Nanobody variants against a maltose-specific EIICB component

Our target is the PTS system maltose-specific EIICB component from Actinomycetaceae, possibly just one domain of it: METASLLLQSLGGTSNIQDIEPCMLRIRIEVKSPEKVDDTGLRLPEVLAVVRSGHVIQLVLGAGAGKIALQMLHLCLPHGVSAGTQRSVSHALL

We start from this nanobody, with each chain numbered sequentially: EVQLLESGGGEVQPGGSLRLSCAASGFNFRVSPMHWYRQAPGKQREWVSTILDEEYISYASSVKGRFTISRDNAKNTLYLQMSSLRAEDTAVYYCAKARFLFVEDLSLYYWGQGTLVTVKP

The predicted pose of the binder on its target:
């Protein structure tokens, strides 16, 4: 199961992501456009709860939250992008 | 409060080596991409290297093969091992963390005070 990829898709794609921060059993995501977030798509079996407030979505995932957050970060951060113009650009992955 | 404190700079002869350290606090270091930048006199600050983990490390073409970025998440410390140093590597080296994952504007980064590296002729 490509949990990290499915979550990013439901969050409006990697281009919609401003920040990803795991904390203990949850992942805090800040998005650019909350209206692009698909709440139904976030309800994966591994996701115990979804809490939304404005541009912030918190996903409760339990013990695997840290691993999934790193997988999401790898999908969001560029690979092979020019070193002189390093961008935090989610659309460079997927 | 995000704090970044660089150390390890100094004077070295061409071909020499130095190891820079950056002590970090005030944020979740383990899952934050971390960067080294440098600024030579009279020049713009330029990107040197980025690390998230062992599977995400990148370097500027000017330093690839000579510099090695690493981190110790247990000590909240970022490192830059510099070898085969050249005169053009002379600069103030900065440890950096972007405020948000997708920020291109360097004014939205957290910076340390910098550590001076001088490669003598």

Every structure and outcome here comes from a computer prediction, and no binding has been measured.

We begin with L52V and Y56L, both in the nanobody's CDR2. Predicted affinity is lower than for the starting design, which remains the running best. Both mutations shrink a side chain, and one removes an aromatic ring and its hydroxyl. Neither design is placed reliably on the target, however, so contacts cannot explain the difference.

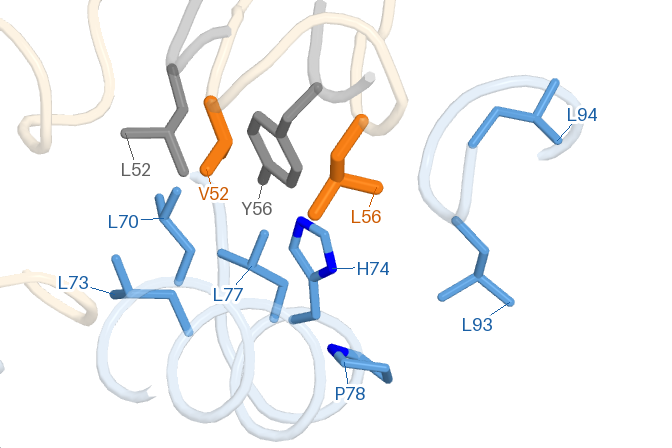
L52V and Y56L are shown with target L70, L73, H74, L77 and P78, with old side chains gray, new ones orange and target residues blue. Throughout, dashed lines are the polar contacts of just the one model drawn; the discussion ignores those that don't recur across predictions.

The next variant pairs V31T in CDR1 with Y56R, and predicted binding is weaker. A small hydrophobic residue gains a hydroxyl, while an aromatic one becomes flexible and positively charged. Again we have no dependable picture of the complex, and we cannot tell which change matters.

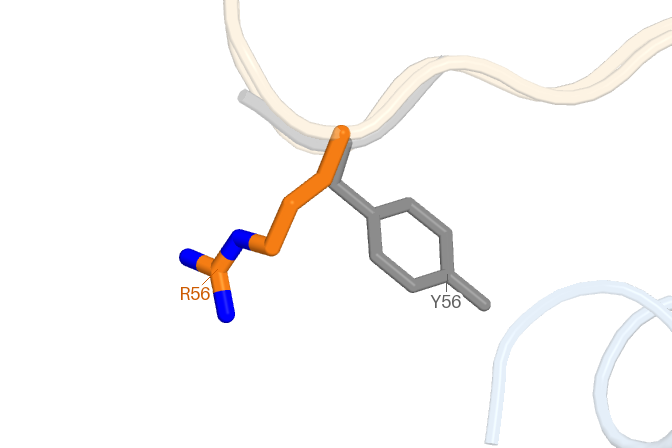
Y56R is shown with the old binder laid onto the new pose and no target residue near enough to draw.

Now take F102H, alone in CDR3. Predicted affinity is higher, and this becomes the running best. With phenylalanine the nanobody has no settled position. With histidine it does, and H102 rests against target T14 and C76 and hydrogen bonds to the backbone of T14. A reasonable inference is that this spot suits a side chain that can meet exposed backbone with a polar group.

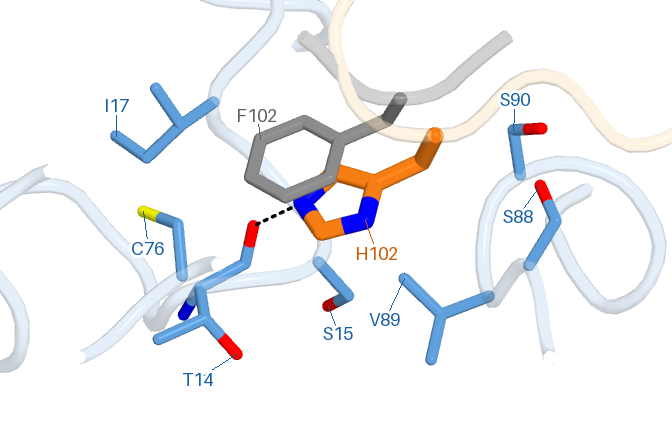
F102H is shown with target T14, S15, I17 and C76.

With H102 in place, we turn to Y56N, for which predicted binding is much weaker. In the running best, Y56 lies against target L77 and P78 and hydrogen bonds to the backbone of P78. With asparagine, the complex can no longer be modelled with confidence. Asparagine can form hydrogen bonds too, but it probably lacks the reach and the broad surface that tyrosine offers here.

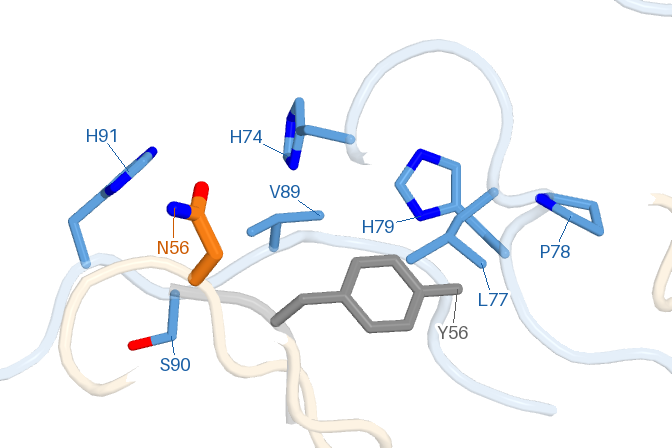
Y56N is shown with target H74, L77, P78 and H79.

What about H102F together with Y109I, both in CDR3? Predicted affinity is lower. The nanobody's Y109 has no persistent contact to give up, whereas restoring phenylalanine removes the side chain that bonds to the backbone of target T14, and the placement turns uncertain again. Position 102 is the likelier cause, although Y109I may contribute.

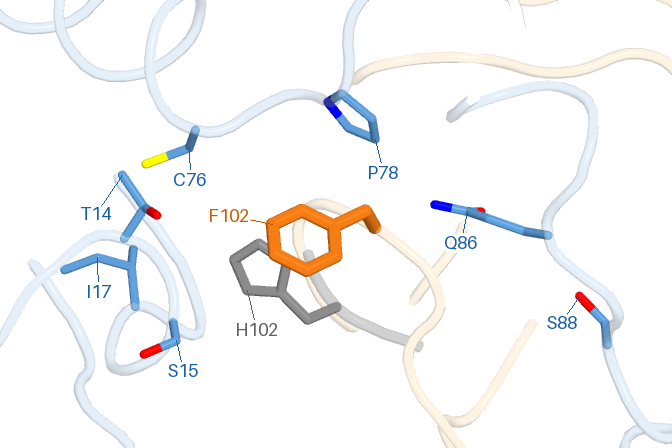
H102F is shown with target T14, S15, I17 and C76.

Combining N28D in CDR1 with L52K makes predicted binding far weaker. Beforehand, N28 touches target E21, and L52 sits against target H74 and L77. Afterwards, no reliable arrangement emerges. Aspartate would bring a negative charge next to a glutamate, and lysine would put a charge on a largely hydrophobic surface. Either could be costly, and this variant does not separate them.

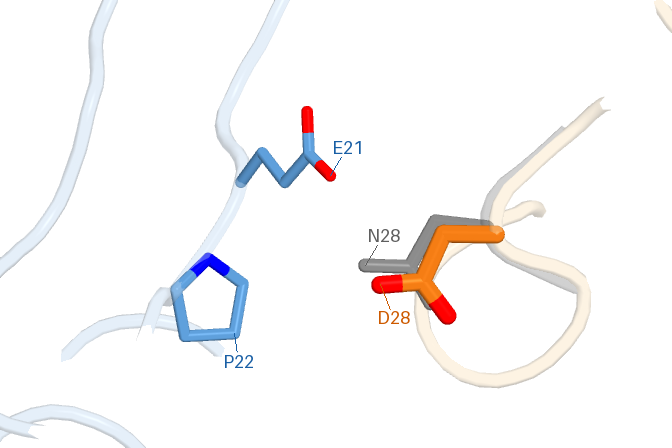
N28D is shown with target E21 and P22, the variant laid onto the earlier design's pose.

In CDR2, D53S with Y56N gives a much lower predicted affinity. The running best uses D53 to contact and hydrogen bond with target H74, close to where Y56 covers target L77 and P78. The variant's position is unresolved. Since Y56N causes a large loss by itself, we learn little about serine at 53.

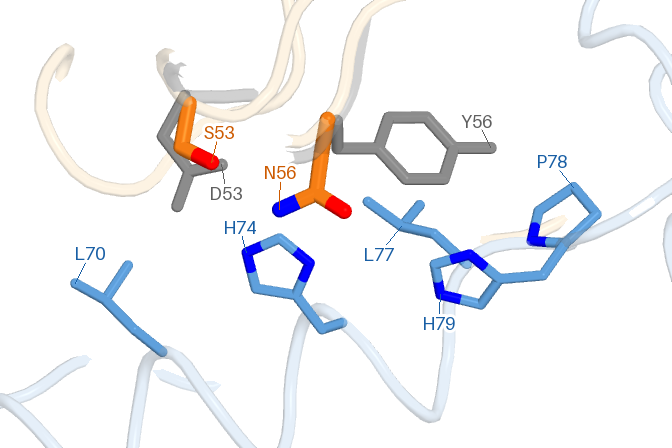
D53S and Y56N are shown with target H74, L77 and P78, the variant laid onto the earlier design's pose.

Next come E55T in CDR2 and F100N in CDR3, and predicted binding is weaker. E55 only grazes target H74, while F100 leans on target Q18. We cannot say where their replacements sit. Losing an aromatic face against the glutamine is a plausible cost, but the two mutations arrive together.

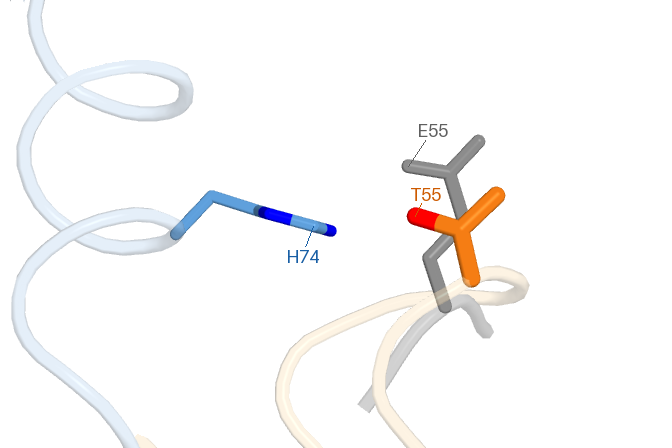
E55T is shown with target H74.

E104V and D105R change neighbouring acidic residues in CDR3. Here predicted affinity is lower. E104 contacts target H91, D105 has no regular partner, and the variant finds no convincing placement. The loop becomes considerably more positive, which may matter, though these sparse contacts offer no firm explanation.

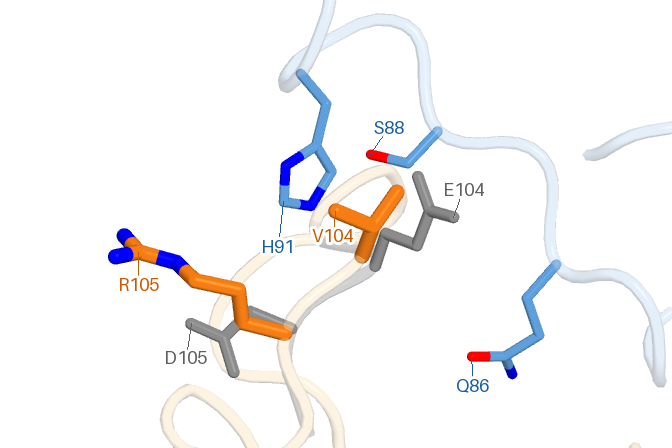
E104V and D105R are shown with target Q86, S88 and H91, the variant laid onto the earlier design's pose.

With Y56H and F100S, predicted binding is weaker. The original rings meet target L77 and P78 from position 56, and target Q18 from position 100, while the new contacts are uncertain. Histidine keeps a ring but may not reach the backbone of target P78 as tyrosine does, and serine offers little surface for packing. The running best still carries only F102H.

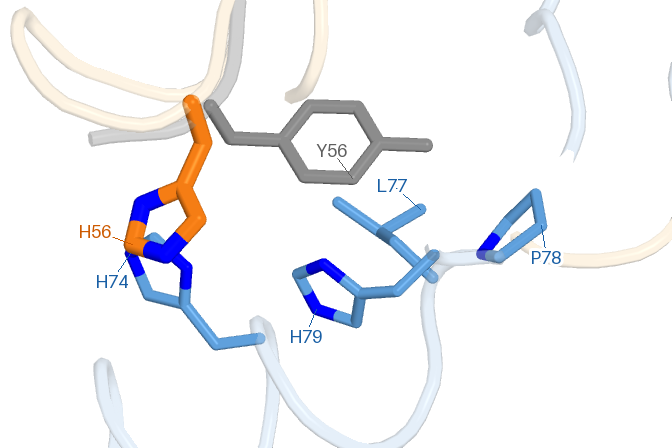
Y56H is shown with target H74, L77, P78 and H79, the variant laid onto the earlier design's pose.

Now consider S58N in CDR2 with F100Y. Predicted affinity is higher, and both mutations join the running best. Position 58 makes no lasting contact as either serine or asparagine, and Y100 rests on target Q18 just as phenylalanine does. Tyrosine preserves the ring and adds a hydroxyl, which seems compatible with a polar neighbour. The nanobody also shifts on the target, but the contacts do not account for the gain or tell us which mutation supplies it.

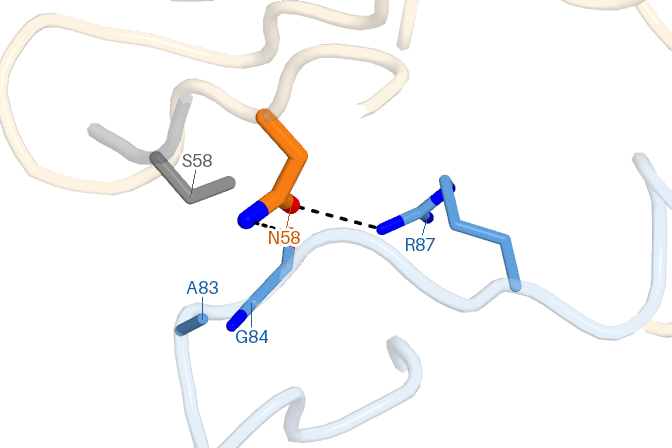
S58N is shown with target A83, G84 and R87.

On this new background we look at H102F alone, and predicted binding is weaker. H102 contacts target T14, S15 and C76 and hydrogen bonds to the backbone of T14. Phenylalanine keeps only the contact with C76, and the nanobody moves. This supports the idea that a purely hydrophobic ring is a poorer match for this partly polar site.

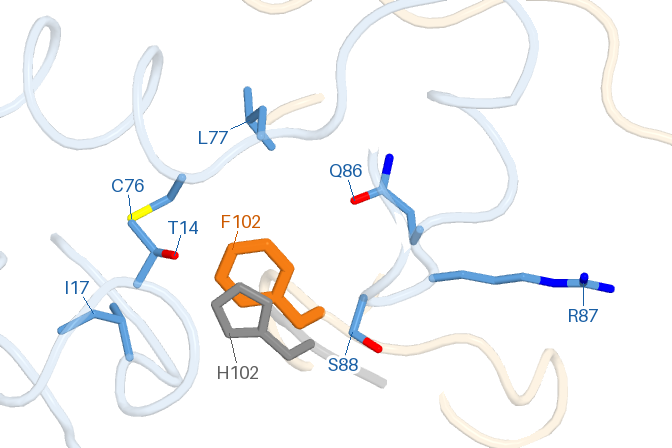
H102F is shown with target T14, I17, C76 and L77.

Pairing T50A in CDR2 with L106N in CDR3 leads to lower predicted affinity. Position 50 has no consistent contact in either form. L106, however, lies against A92 and L94 at the end of the target chain, and asparagine loses those contacts as the pose changes. Reduced hydrophobic packing is a likely explanation, although an indirect effect of T50A remains possible.

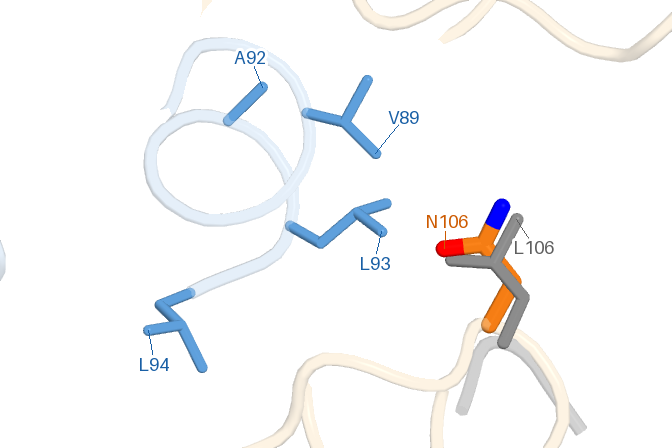
L106N is shown with target V89, A92, L93 and L94.

For R30E in CDR1 with H102Q, predicted affinity is about the same, and the running best stays as it is. R30 just brushes target P22 and L70, and glutamate makes no steady contact. Q102 lightly touches target T14, I17 and C76 without histidine's hydrogen bond, while a shift brings the nanobody's L52 onto target L70. Perhaps another polar residue is acceptable at 102, or perhaps gains and losses cancel.

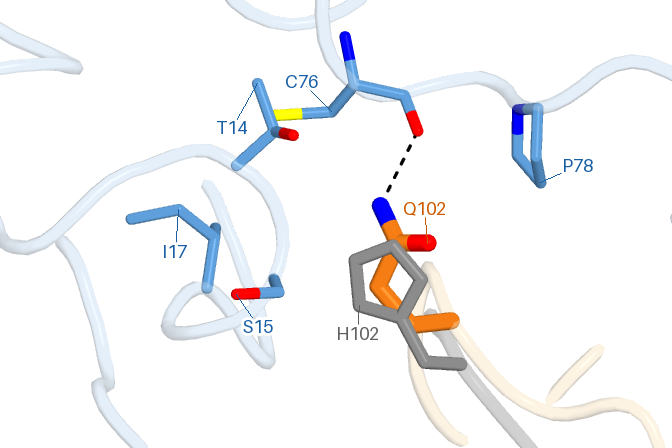
H102Q is shown with target T14, S15, I17 and C76.

We return to CDR2 for D53Q and Y56V, where predicted binding is far weaker. The running best has hydrogen bonds from D53 to target H74 and from Y56 to the backbone of target P78, with the tyrosine also against target L77. The variant cannot be positioned reliably. Valine's short side chain cannot hydrogen bond, and glutamine changes both length and charge at 53, so both may contribute.

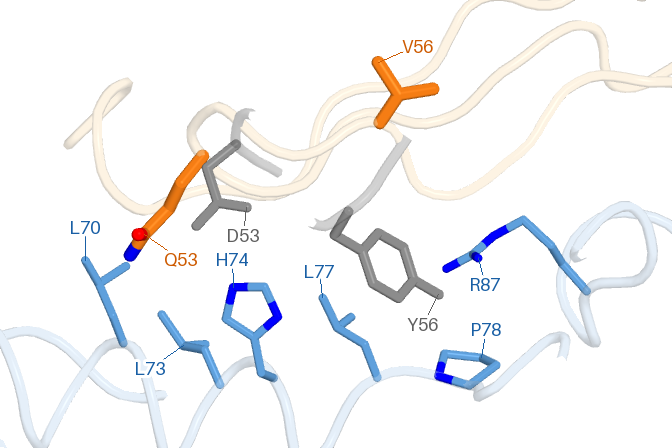
D53Q and Y56V are shown with target H74, L77 and P78, the variant laid onto the earlier design's pose.

V31Y and L106Y put tyrosines into CDR1 and CDR3. Predicted affinity is much higher, making this the running best. Where V31 meets only target P22, Y31 extends to G66 and L70 on the target's helix as well. Glycine has no side chain, which plausibly leaves room for a large ring. At 106, contact with target A92 and L94 gives way to contact with H91. CDR2 also fits more closely, with L52 gaining target L70 and L73, and D53 settling against target H74. The broader packing probably explains the gain, though neither tyrosine can take sole credit.

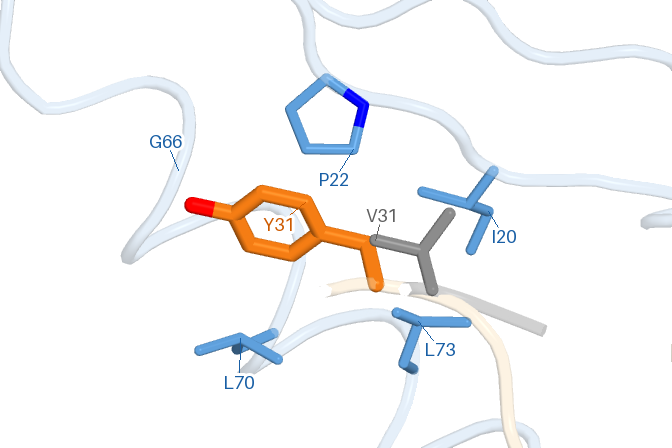
V31Y is shown with target I20, P22, G66, L70 and L73.

Carrying both tyrosines forward, we make L101F in CDR3, and predicted binding is weaker. L101 nestles between the target's strand residues Q18, D19 and I20 and its helix residues L73 and C76, with a backbone-to-backbone hydrogen bond to Q18. Phenylalanine keeps all of this and adds target I17, but the nanobody shifts and its L52 loses target L70. The bulkier ring seems to be accommodated at the expense of the fit elsewhere.

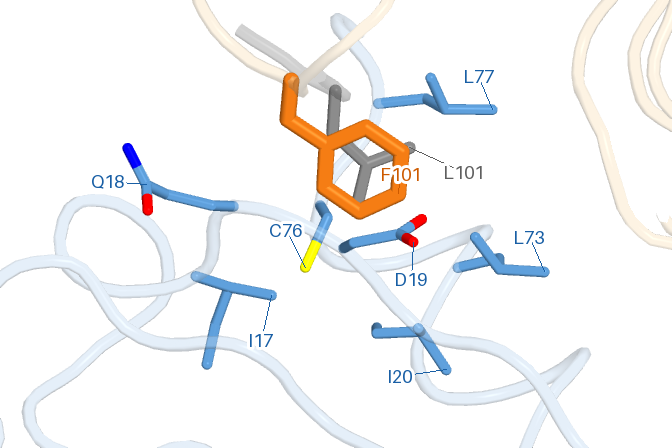
L101F is shown with target I17, Q18, D19, I20, L73 and C76.

At the same position, L101D gives a far lower predicted affinity. Aspartate only skims target I17, losing leucine's packing and the backbone bond to target Q18. As the nanobody moves, its Y100 picks up target C76, but its H102 loses the bond to the backbone of target T14. A short, charged side chain is probably ill suited to this hydrophobic site, especially with the target's D19 nearby.

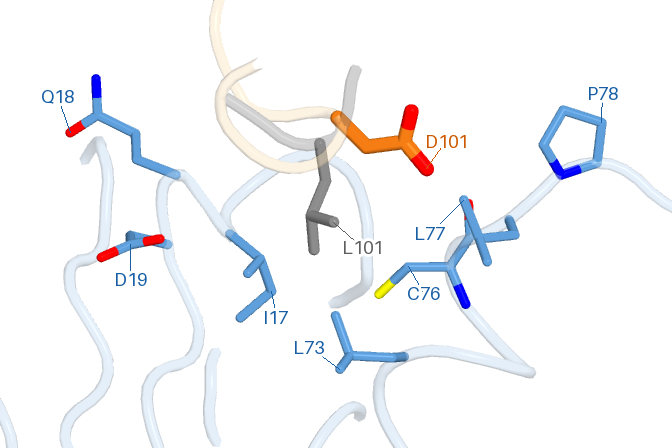
L101D is shown with target I17, Q18, D19, L73 and C76.

The best design overall therefore carries V31Y, S58N, F100Y, F102H and L106Y. Its predicted binding is far stronger than that of the starting nanobody, and its interface is modelled with moderate confidence.

Here is its sequence: EVQLLESGGGEVQPGGSLRLSCAASGFNFRYSPMHWYRQAPGKQREWVSTILDEEYINYASSVKGRFTISRDNAKNTLYLQMSSLRAEDTAVYYCAKARYLHVEDYSLYYWGQGTLVTVKP

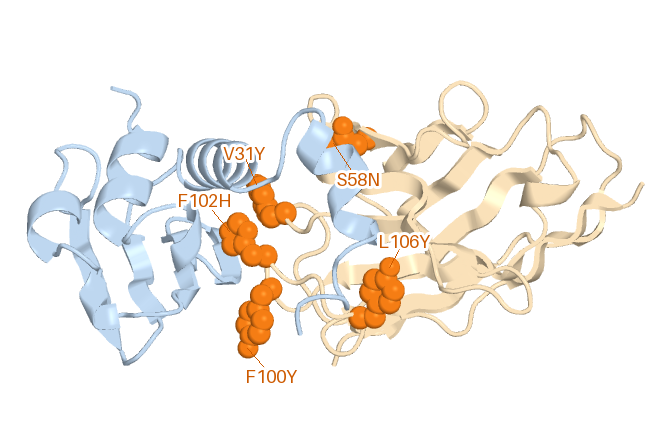
The whole final complex is shown with the target pale blue, the nanobody pale orange and side chains that differ from the start as orange spheres.

So what does this target want from a binder? In CDR3, the predictions favor leucine at 101, fitting between the target's strand and helix with its backbone bonded to target Q18. Beside it they favor a polar residue at 102, with histidine reaching the backbone of target T14 and I17 in the best design. Tyrosines at 100 and 106 lie against target Q18 and H91, although the evidence for each comes from paired mutations.

In CDR2, the predictions favor tyrosine at 56, covering target L77, P78 and H79 and bonding to the backbone of P78. Every variant that replaces it fares worse. With less certainty, because these positions never change alone, they favor leucine at 52 against the target's helix, aspartate at 53 beside target H74, a neutral asparagine at 28 near target E21, and tyrosine at 31 spanning target P22, G66 and L70.

What the predictions suggest avoiding is a negative charge or a bulkier ring at 101, phenylalanine at 102, a shorter side chain at 56, and probably an acid at 28 or lysine at 52. They favor hydrophobic side chains sized to their sites, with polar groups placed where the target's backbone is exposed.